# Fitting a nanobody to the strands of CB1 cannabinoid receptor-interacting protein 1

A surface built from β-strands poses a mixed chemical problem: exposed backbone groups need hydrogen-bond partners, while charged and nonpolar side chains lie side by side. Such a site on CB1 cannabinoid receptor-interacting protein 1 was the target for a nanobody. All structures and binding effects described here were computed, not observed.

Target sequence: MGDIPGLVKISVSLKIQPNDGAVYFKVDGQRFGQNRTIKLLTGAKYKIEVSLRPGTVQATTMGIGGVNVPLEETSRDAQVASYTGIYDTEGVPHTKSGERQPIQVNMEFNDIGVFETVWQVKFYNYHKRDHCQWGNSFGSIEYECKPNETRSLMWINKETFH

Starting nanobody: QVQLVESGGGLVQPGGSLRLSCAASGSVDFVLYQGWYRQAPGKQRELVAHISADGNTKYADSVKGRFTISRDNAKNTVYLQMNSLKPEDTAVYYCNERGRNTDRTGGNTFEIIESWGQGTQVTVSS

This is the structural model for those sequences.
Amino acid sequence: MGDIPGLVKISVSLKIQPNDGAVYFKVDGQRFGQNRTIKLLTGAKYKIEVSLRPGTVQATTMGIGGVNVPLEETSRDAQVASYTGIYDTEGVPHTKSGERQPIQVNMEFNDIGVFETVWQVKFYNYHKRDHCQWGNSFGSIEYECKPNETRSLMWINKETFH
Amino acid sequence: QVQLVESGGGLVQPGGSLRLSCAASGSVDFVLYQGWYRQAPGKQRELVAHISADGNTKYADSVKGRFTISRDNAKNTVYLQMNSLKPEDTAVYYCNERGRNTDRTGGNTFEIIESWGQGTQVTVSS
């Protein structure tokens, strides 16, 4: 009941709706180093899937760029808990040409702290949706985390794109 | 690698003010968060304030309205303005930076680096 896992793995995937389309990133090493820029459309819906390991970890909601993404549990066993949500980018302004923007990503958990990180993204106008299909696709981003001693935050060790 | 050096701590009377500075040297590929933690004797280290790469700030409830975090990216320096100081603010204050480094082989894994300063003592006493 009060046990804190020593290690939490969080996997996040995004699929553009309605057809579960892939999401892409790009690398622009001259201006933005080797940081990966996730390419997103404004005015779109993204299915978010979250897997948490161990399965005793419970999430309730996720925030992406200030947009609330309520999570609904889809399955759970001792090893993994899975959740789904919808990230709606309606009303999100597109990113100015030549720019990238950081967005805060957070996830709240019952009694083990808050997951917080930053994604580098570029939001494209819907009329430019072909530009979002250029680059490297990815299935998920996995985070290896450790809850802190006070259960207020999680320390992230690694971020891996799959 | 990132090195963090705090300054600005000291002894101050209740109601007084101090400004902490944290100068960073070195680099990471991408800075995610910068902030301040504190640890009082017999207590665990706690978040005081942090500022994320997108500019959002977060404060501990005990310091809201009294403390302000800010940064100067040109100087690679983060500040904590502490006003209306109270004896319970007595602690060692630590600067912290969370960064992301690319795998140098070009792989899919990014190292997340937590860097800490050595700490600066703040003592609030009459």

Numbering is sequential along each chain and follows no antibody scheme. Residues belong to the binder unless marked as the target's. Each candidate was made from the running best, initially the starting nanobody.

## CDR1 and CDR3 against the strands

Applied to the running best, R100Y and N108Y in CDR3 strongly disfavored predicted binding. Arg100 had formed a salt bridge with target Glu159 and hydrogen bonds to target Asn35 and the Val118 backbone; Asn108 had hydrogen-bonded to target Arg36. The candidate had no reliable pose, so neither tyrosine's contacts could be read.

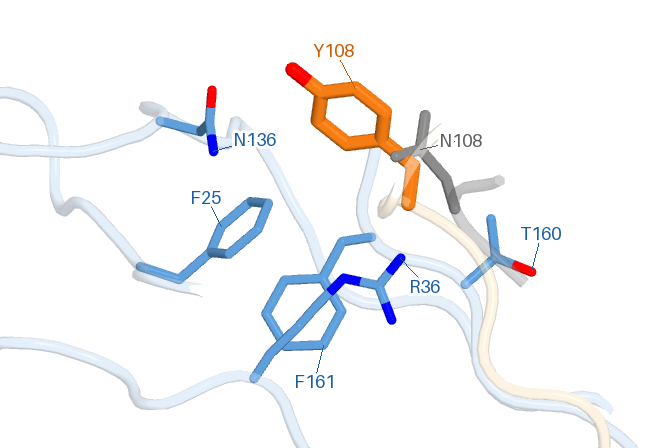
N108Y near target Arg36, Thr160 and Phe161, with the old side chain gray, the new one orange and target residues blue. These views use one predicted model apiece and draw its polar contacts as dashes; a bond that most other predictions lack is treated as absent in the text.

When Y33W in CDR1, S52E in CDR2 and N108L in CDR3 were made, the binder was predicted to bind far worse. Tyr33 had rested on target Glu116, Thr117 and Val118, while Ser52 grazed target Gln104 and Val118. Crowding or repulsion from target Glu116 was plausible, but the candidate could not be placed with confidence.

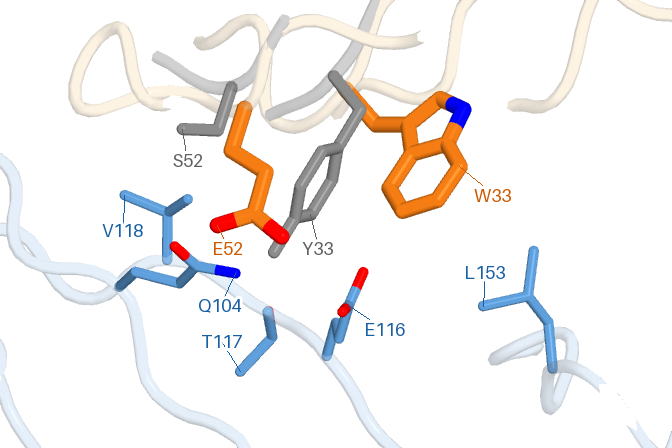
Y33W and S52E, laid onto the earlier design's pose, with target Gln104, Glu116, Thr117 and Val118.

What L32I in CDR1 and F110L in CDR3 did was sharply reduce predicted binding. Leu32 had only brushed target Thr117 and Val118, whereas Phe110 had lain against target Arg36 and Phe161. No dependable pose emerged, and the loss could not be assigned to either change.

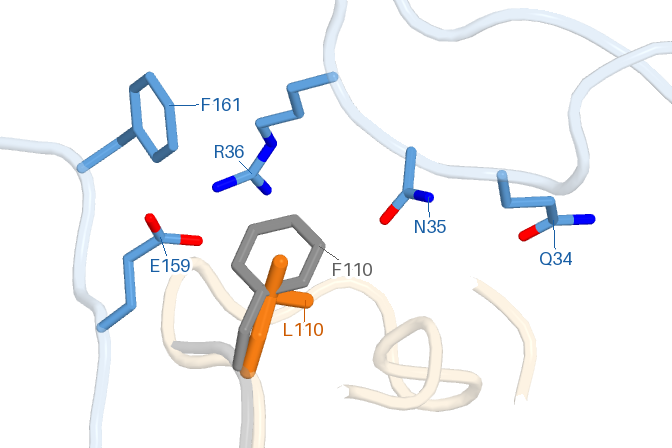
F110L beside target Arg36, Glu159 and Phe161.

Applied alone, F30L in CDR1 disfavored modelled binding. Phe30 had covered target Asn35 and Val118, which leucine scarcely reached, suggesting that a flat ring fitted better than a branched chain. Neighboring residues gained contacts, but Arg100 lost its hydrogen bond to the target Val118 backbone.

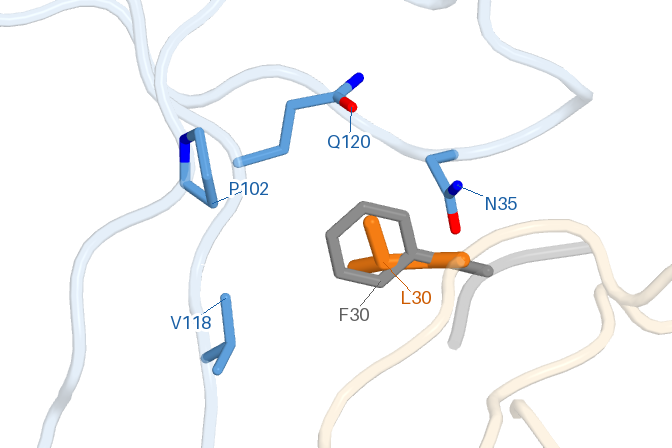
F30L near target Asn35, Val118 and Gln120.

## Around target Gln104 and Arg36

With S52T in CDR2, the binder was expected to bind far worse. Ser52 had made only glancing contact with target Gln104 and Val118, and the threonine candidate had no trustworthy pose. The added methyl group may have crowded the site or disturbed the loop, but the contacts did not explain so large an effect.

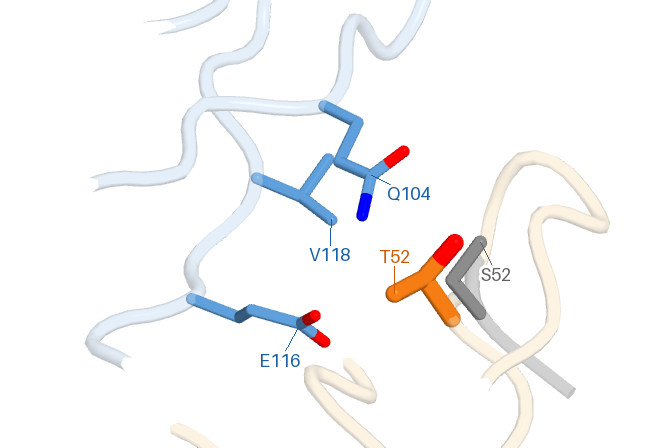
S52T beside target Gln104, Glu116 and Val118.

The joint effect of Y33M and N108H was to reduce predicted binding. A flexible chain replaced the ring lying across target Glu116 to Val118, and an imidazole replaced the amide bonded to target Arg36. The resulting pose was uncertain, and the starting nanobody remained the running best.

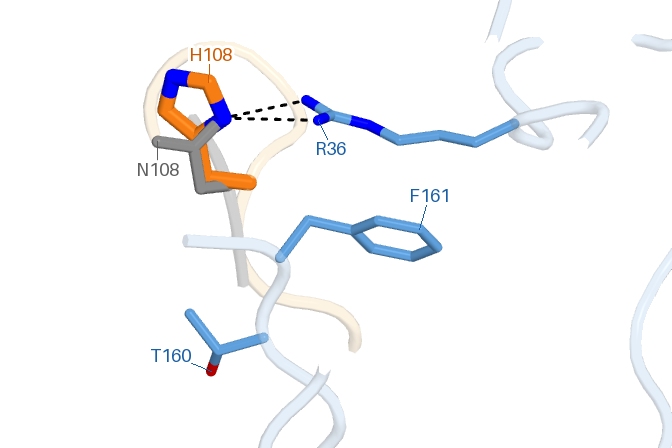
N108H near target Arg36, Thr160 and Phe161.

Applied together, N56S in CDR2 and F110Y in CDR3 favored predicted binding. Ser56 preserved the hydrogen bond to target Gln104. Tyr110 kept the packing against target Arg36 and Phe161 and added a hydrogen bond to the target Gln34 backbone, while Asn108 gained one to the target Phe161 backbone. These bonds may have helped, although neither change was tested alone. Both were carried forward.

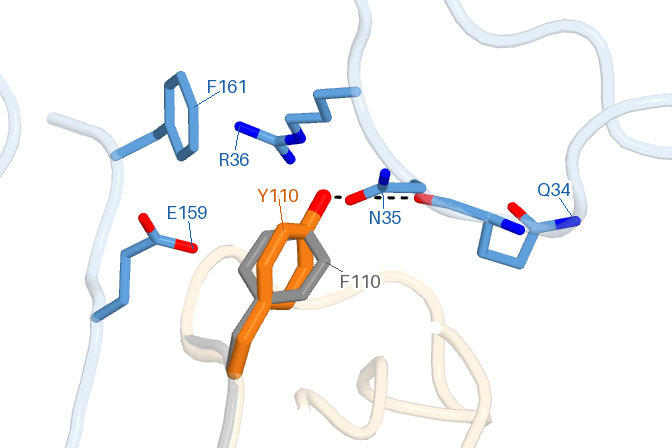
F110Y among target Gln34, Arg36, Glu159 and Phe161.

When Y33F was made in CDR1, the binder was predicted to bind better. In the running best, Tyr33 had hydrogen-bonded to target Gln104 and the Thr117 backbone. Phenylalanine gave up those bonds but lay against target Gln104, Glu116, Thr117 and Val118. Burying a hydroxyl means stripping away its water, and its bonds here perhaps did not repay that cost. This candidate became the running best.

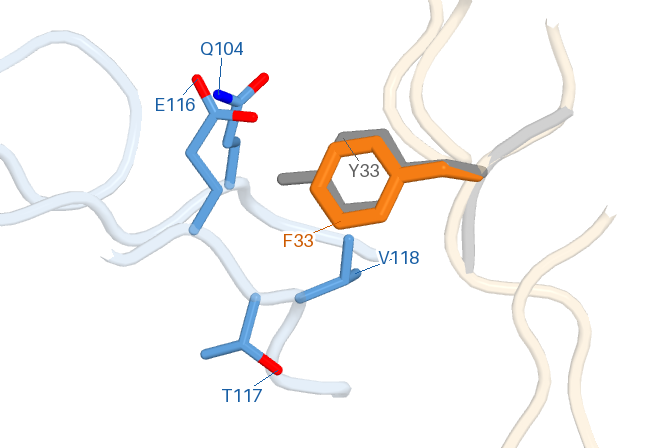
Y33F with target Gln104, Glu116, Thr117 and Val118.

What N108Y did by itself was reduce computed binding. Tyrosine retained the main-chain pairing with target Phe161 and leaned on target Arg36, but lost the hydrogen bond from the asparagine side chain to the target Phe161 backbone. The small amide apparently served better than added bulk.

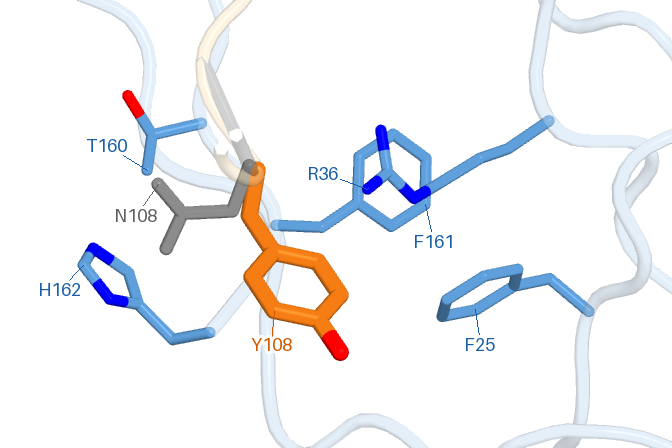
N108Y near target Arg36, Phe161 and His162.

## CDR3 along target Trp155 to Phe161

Applied to the running best, R98N in CDR3 disfavored predicted binding. Both side chains contacted target Trp155, but Phe33 left target Gln104, Thr117 and Val118 for that tryptophan. The long arginine may therefore have helped keep the neighboring interface in position.

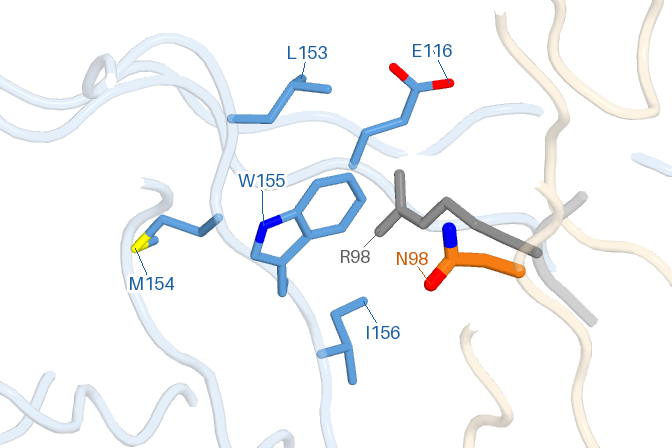
R98N beside target Glu116, Trp155 and Ile156.

Once L32Y in CDR1 and T109Q and E114F in CDR3 were made, the binder was expected to bind far worse. Leu32 had rested on target Val118 and Glu114 on target Trp155, while Thr109 had touched target Lys158 and hydrogen-bonded to target Thr160. All the replacements were larger, but without a credible pose no particular clash could be blamed.

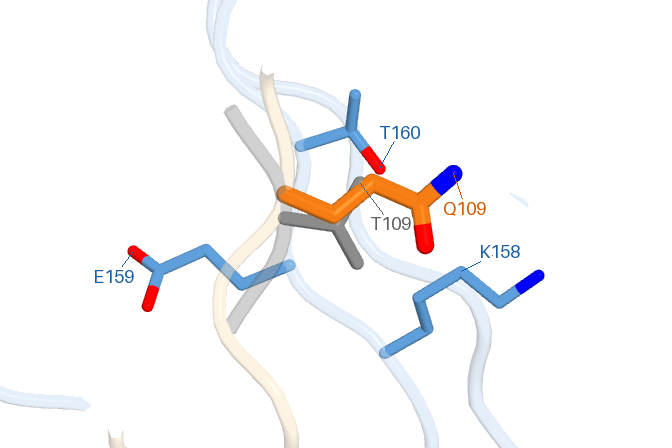
T109Q alongside target Lys158, Glu159 and Thr160.

The effect of R100Y alone was to weaken predicted binding. Tyrosine still hydrogen-bonded to target Asn35, but lost the salt bridge to target Glu159 and the bond to the target Val118 backbone. A neutral phenol seemed a poor substitute for a positive group able to donate hydrogen bonds in several directions.

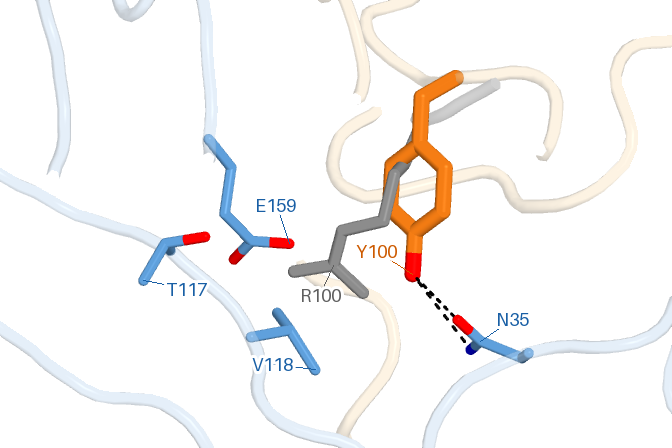
R100Y near target Asn35, Val118 and Glu159.

Applied as a pair, R100Y and I112G in CDR3 disfavored modelled binding. Tyr100 lay against target Ile156 and Glu159 without replacing the salt bridge. Gly112 kept the main-chain bond to target Asn157 but lost isoleucine's packing against target Ile156 and Asn157. Because R100Y was unfavorable alone, glycine's share remained unclear.

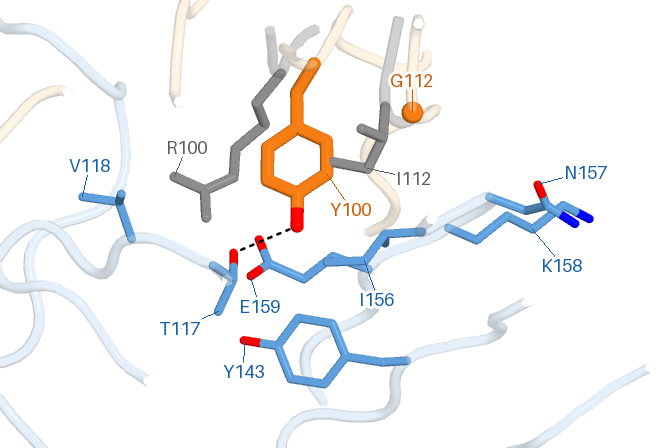
R100Y and I112G with target Val118, Ile156, Asn157 and Glu159.

When F30H in CDR1 and Y110Q and E114Y in CDR3 were made, the binder was predicted to bind better. His30 kept a ring against target Asn35. Gln110 gave up tyrosine's side-chain contacts yet retained the main-chain bond to target Glu159. Tyr114 stayed on target Trp155 and added a hydrogen bond to the target Ile156 backbone, a plausible source of the gain, though no change was isolated. Elsewhere, framework Gln44 bonded to target Glu149 and Arg98 to the target Glu116 backbone. All three changes were carried forward.

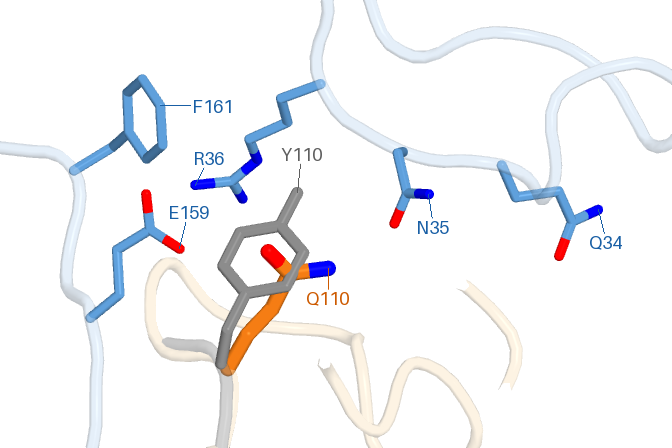
Y110Q among target Gln34, Arg36, Glu159 and Phe161.

What R98N and Y114G did was reduce predicted binding. Gly114 nearly lost contact with target Trp155. Asn98 exchanged arginine's bond to the target Glu116 backbone for contacts with target Trp155 and Ile156. The pose shifted and CDR1 lost packing, consistent with a positioning role for Arg98, Tyr114 or both.

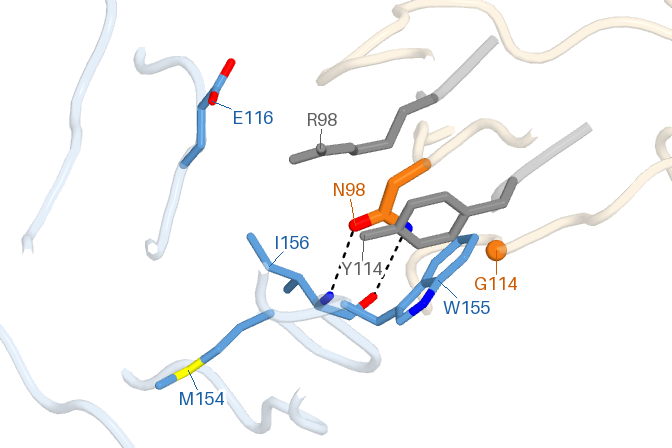
R98N and Y114G near target Glu116, Trp155 and Ile156.

Applied to the running best, H30F, R100Y and N108Y strongly disfavored predicted binding. In a shifted pose, Phe30 spread over target residues between Gly29 and Asn35. Tyr100 bonded to target Gln34 and Asn35 in place of arginine's partners, target Val118 and Glu159, and Tyr108 kept only its main-chain bond to target Phe161. Each tyrosine had been unfavorable alone, so both probably contributed.

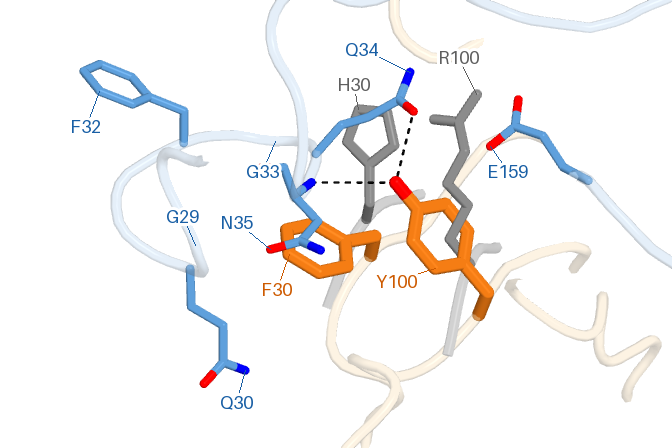
H30F and R100Y with target Gly33, Gln34, Asn35 and Glu159.

## The whole interface

The best design overall carried F30H, Y33F, N56S, F110Q and E114Y, and was predicted to bind far better than the starting nanobody.

Final nanobody: QVQLVESGGGLVQPGGSLRLSCAASGSVDHVLFQGWYRQAPGKQRELVAHISADGSTKYADSVKGRFTISRDNAKNTVYLQMNSLKPEDTAVYYCNERGRNTDRTGGNTQEIIYSWGQGTQVTVSS

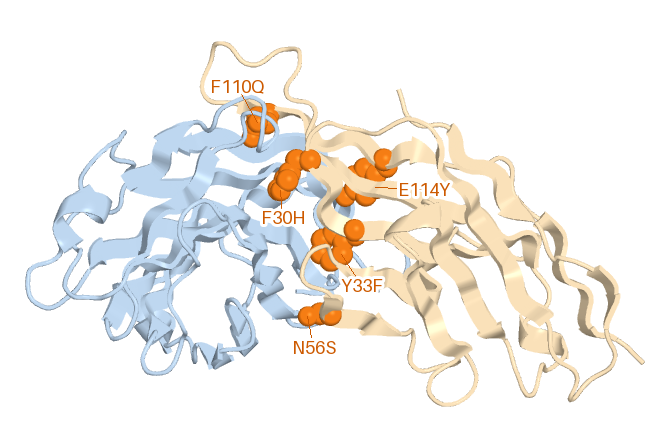
The final complex, with the target pale blue, the binder pale orange and side chains that differ from the start as orange spheres.

The predictions favored a CDR3 whose main chain, at positions 108, 110 and 112, paired with target Phe161, Glu159 and Asn157. They preferred arginine at 100, opposite target Glu159, along with arginine at 98 and a small amide at 108. Position 110 did not require a ring, at least alongside His30 and Tyr114.

Rings featured elsewhere in the favored design: phenylalanine at 33 over target Gln104 and Glu116 to Val118, histidine at 30 against target Asn35, and Tyr114 with framework Tyr37 and Trp116 around target Trp155. The clearest things to avoid, each predicted to weaken binding on its own, were tyrosine at 100 or 108, asparagine at 98, leucine at 30 and, most sharply, threonine in place of the small serine at 52.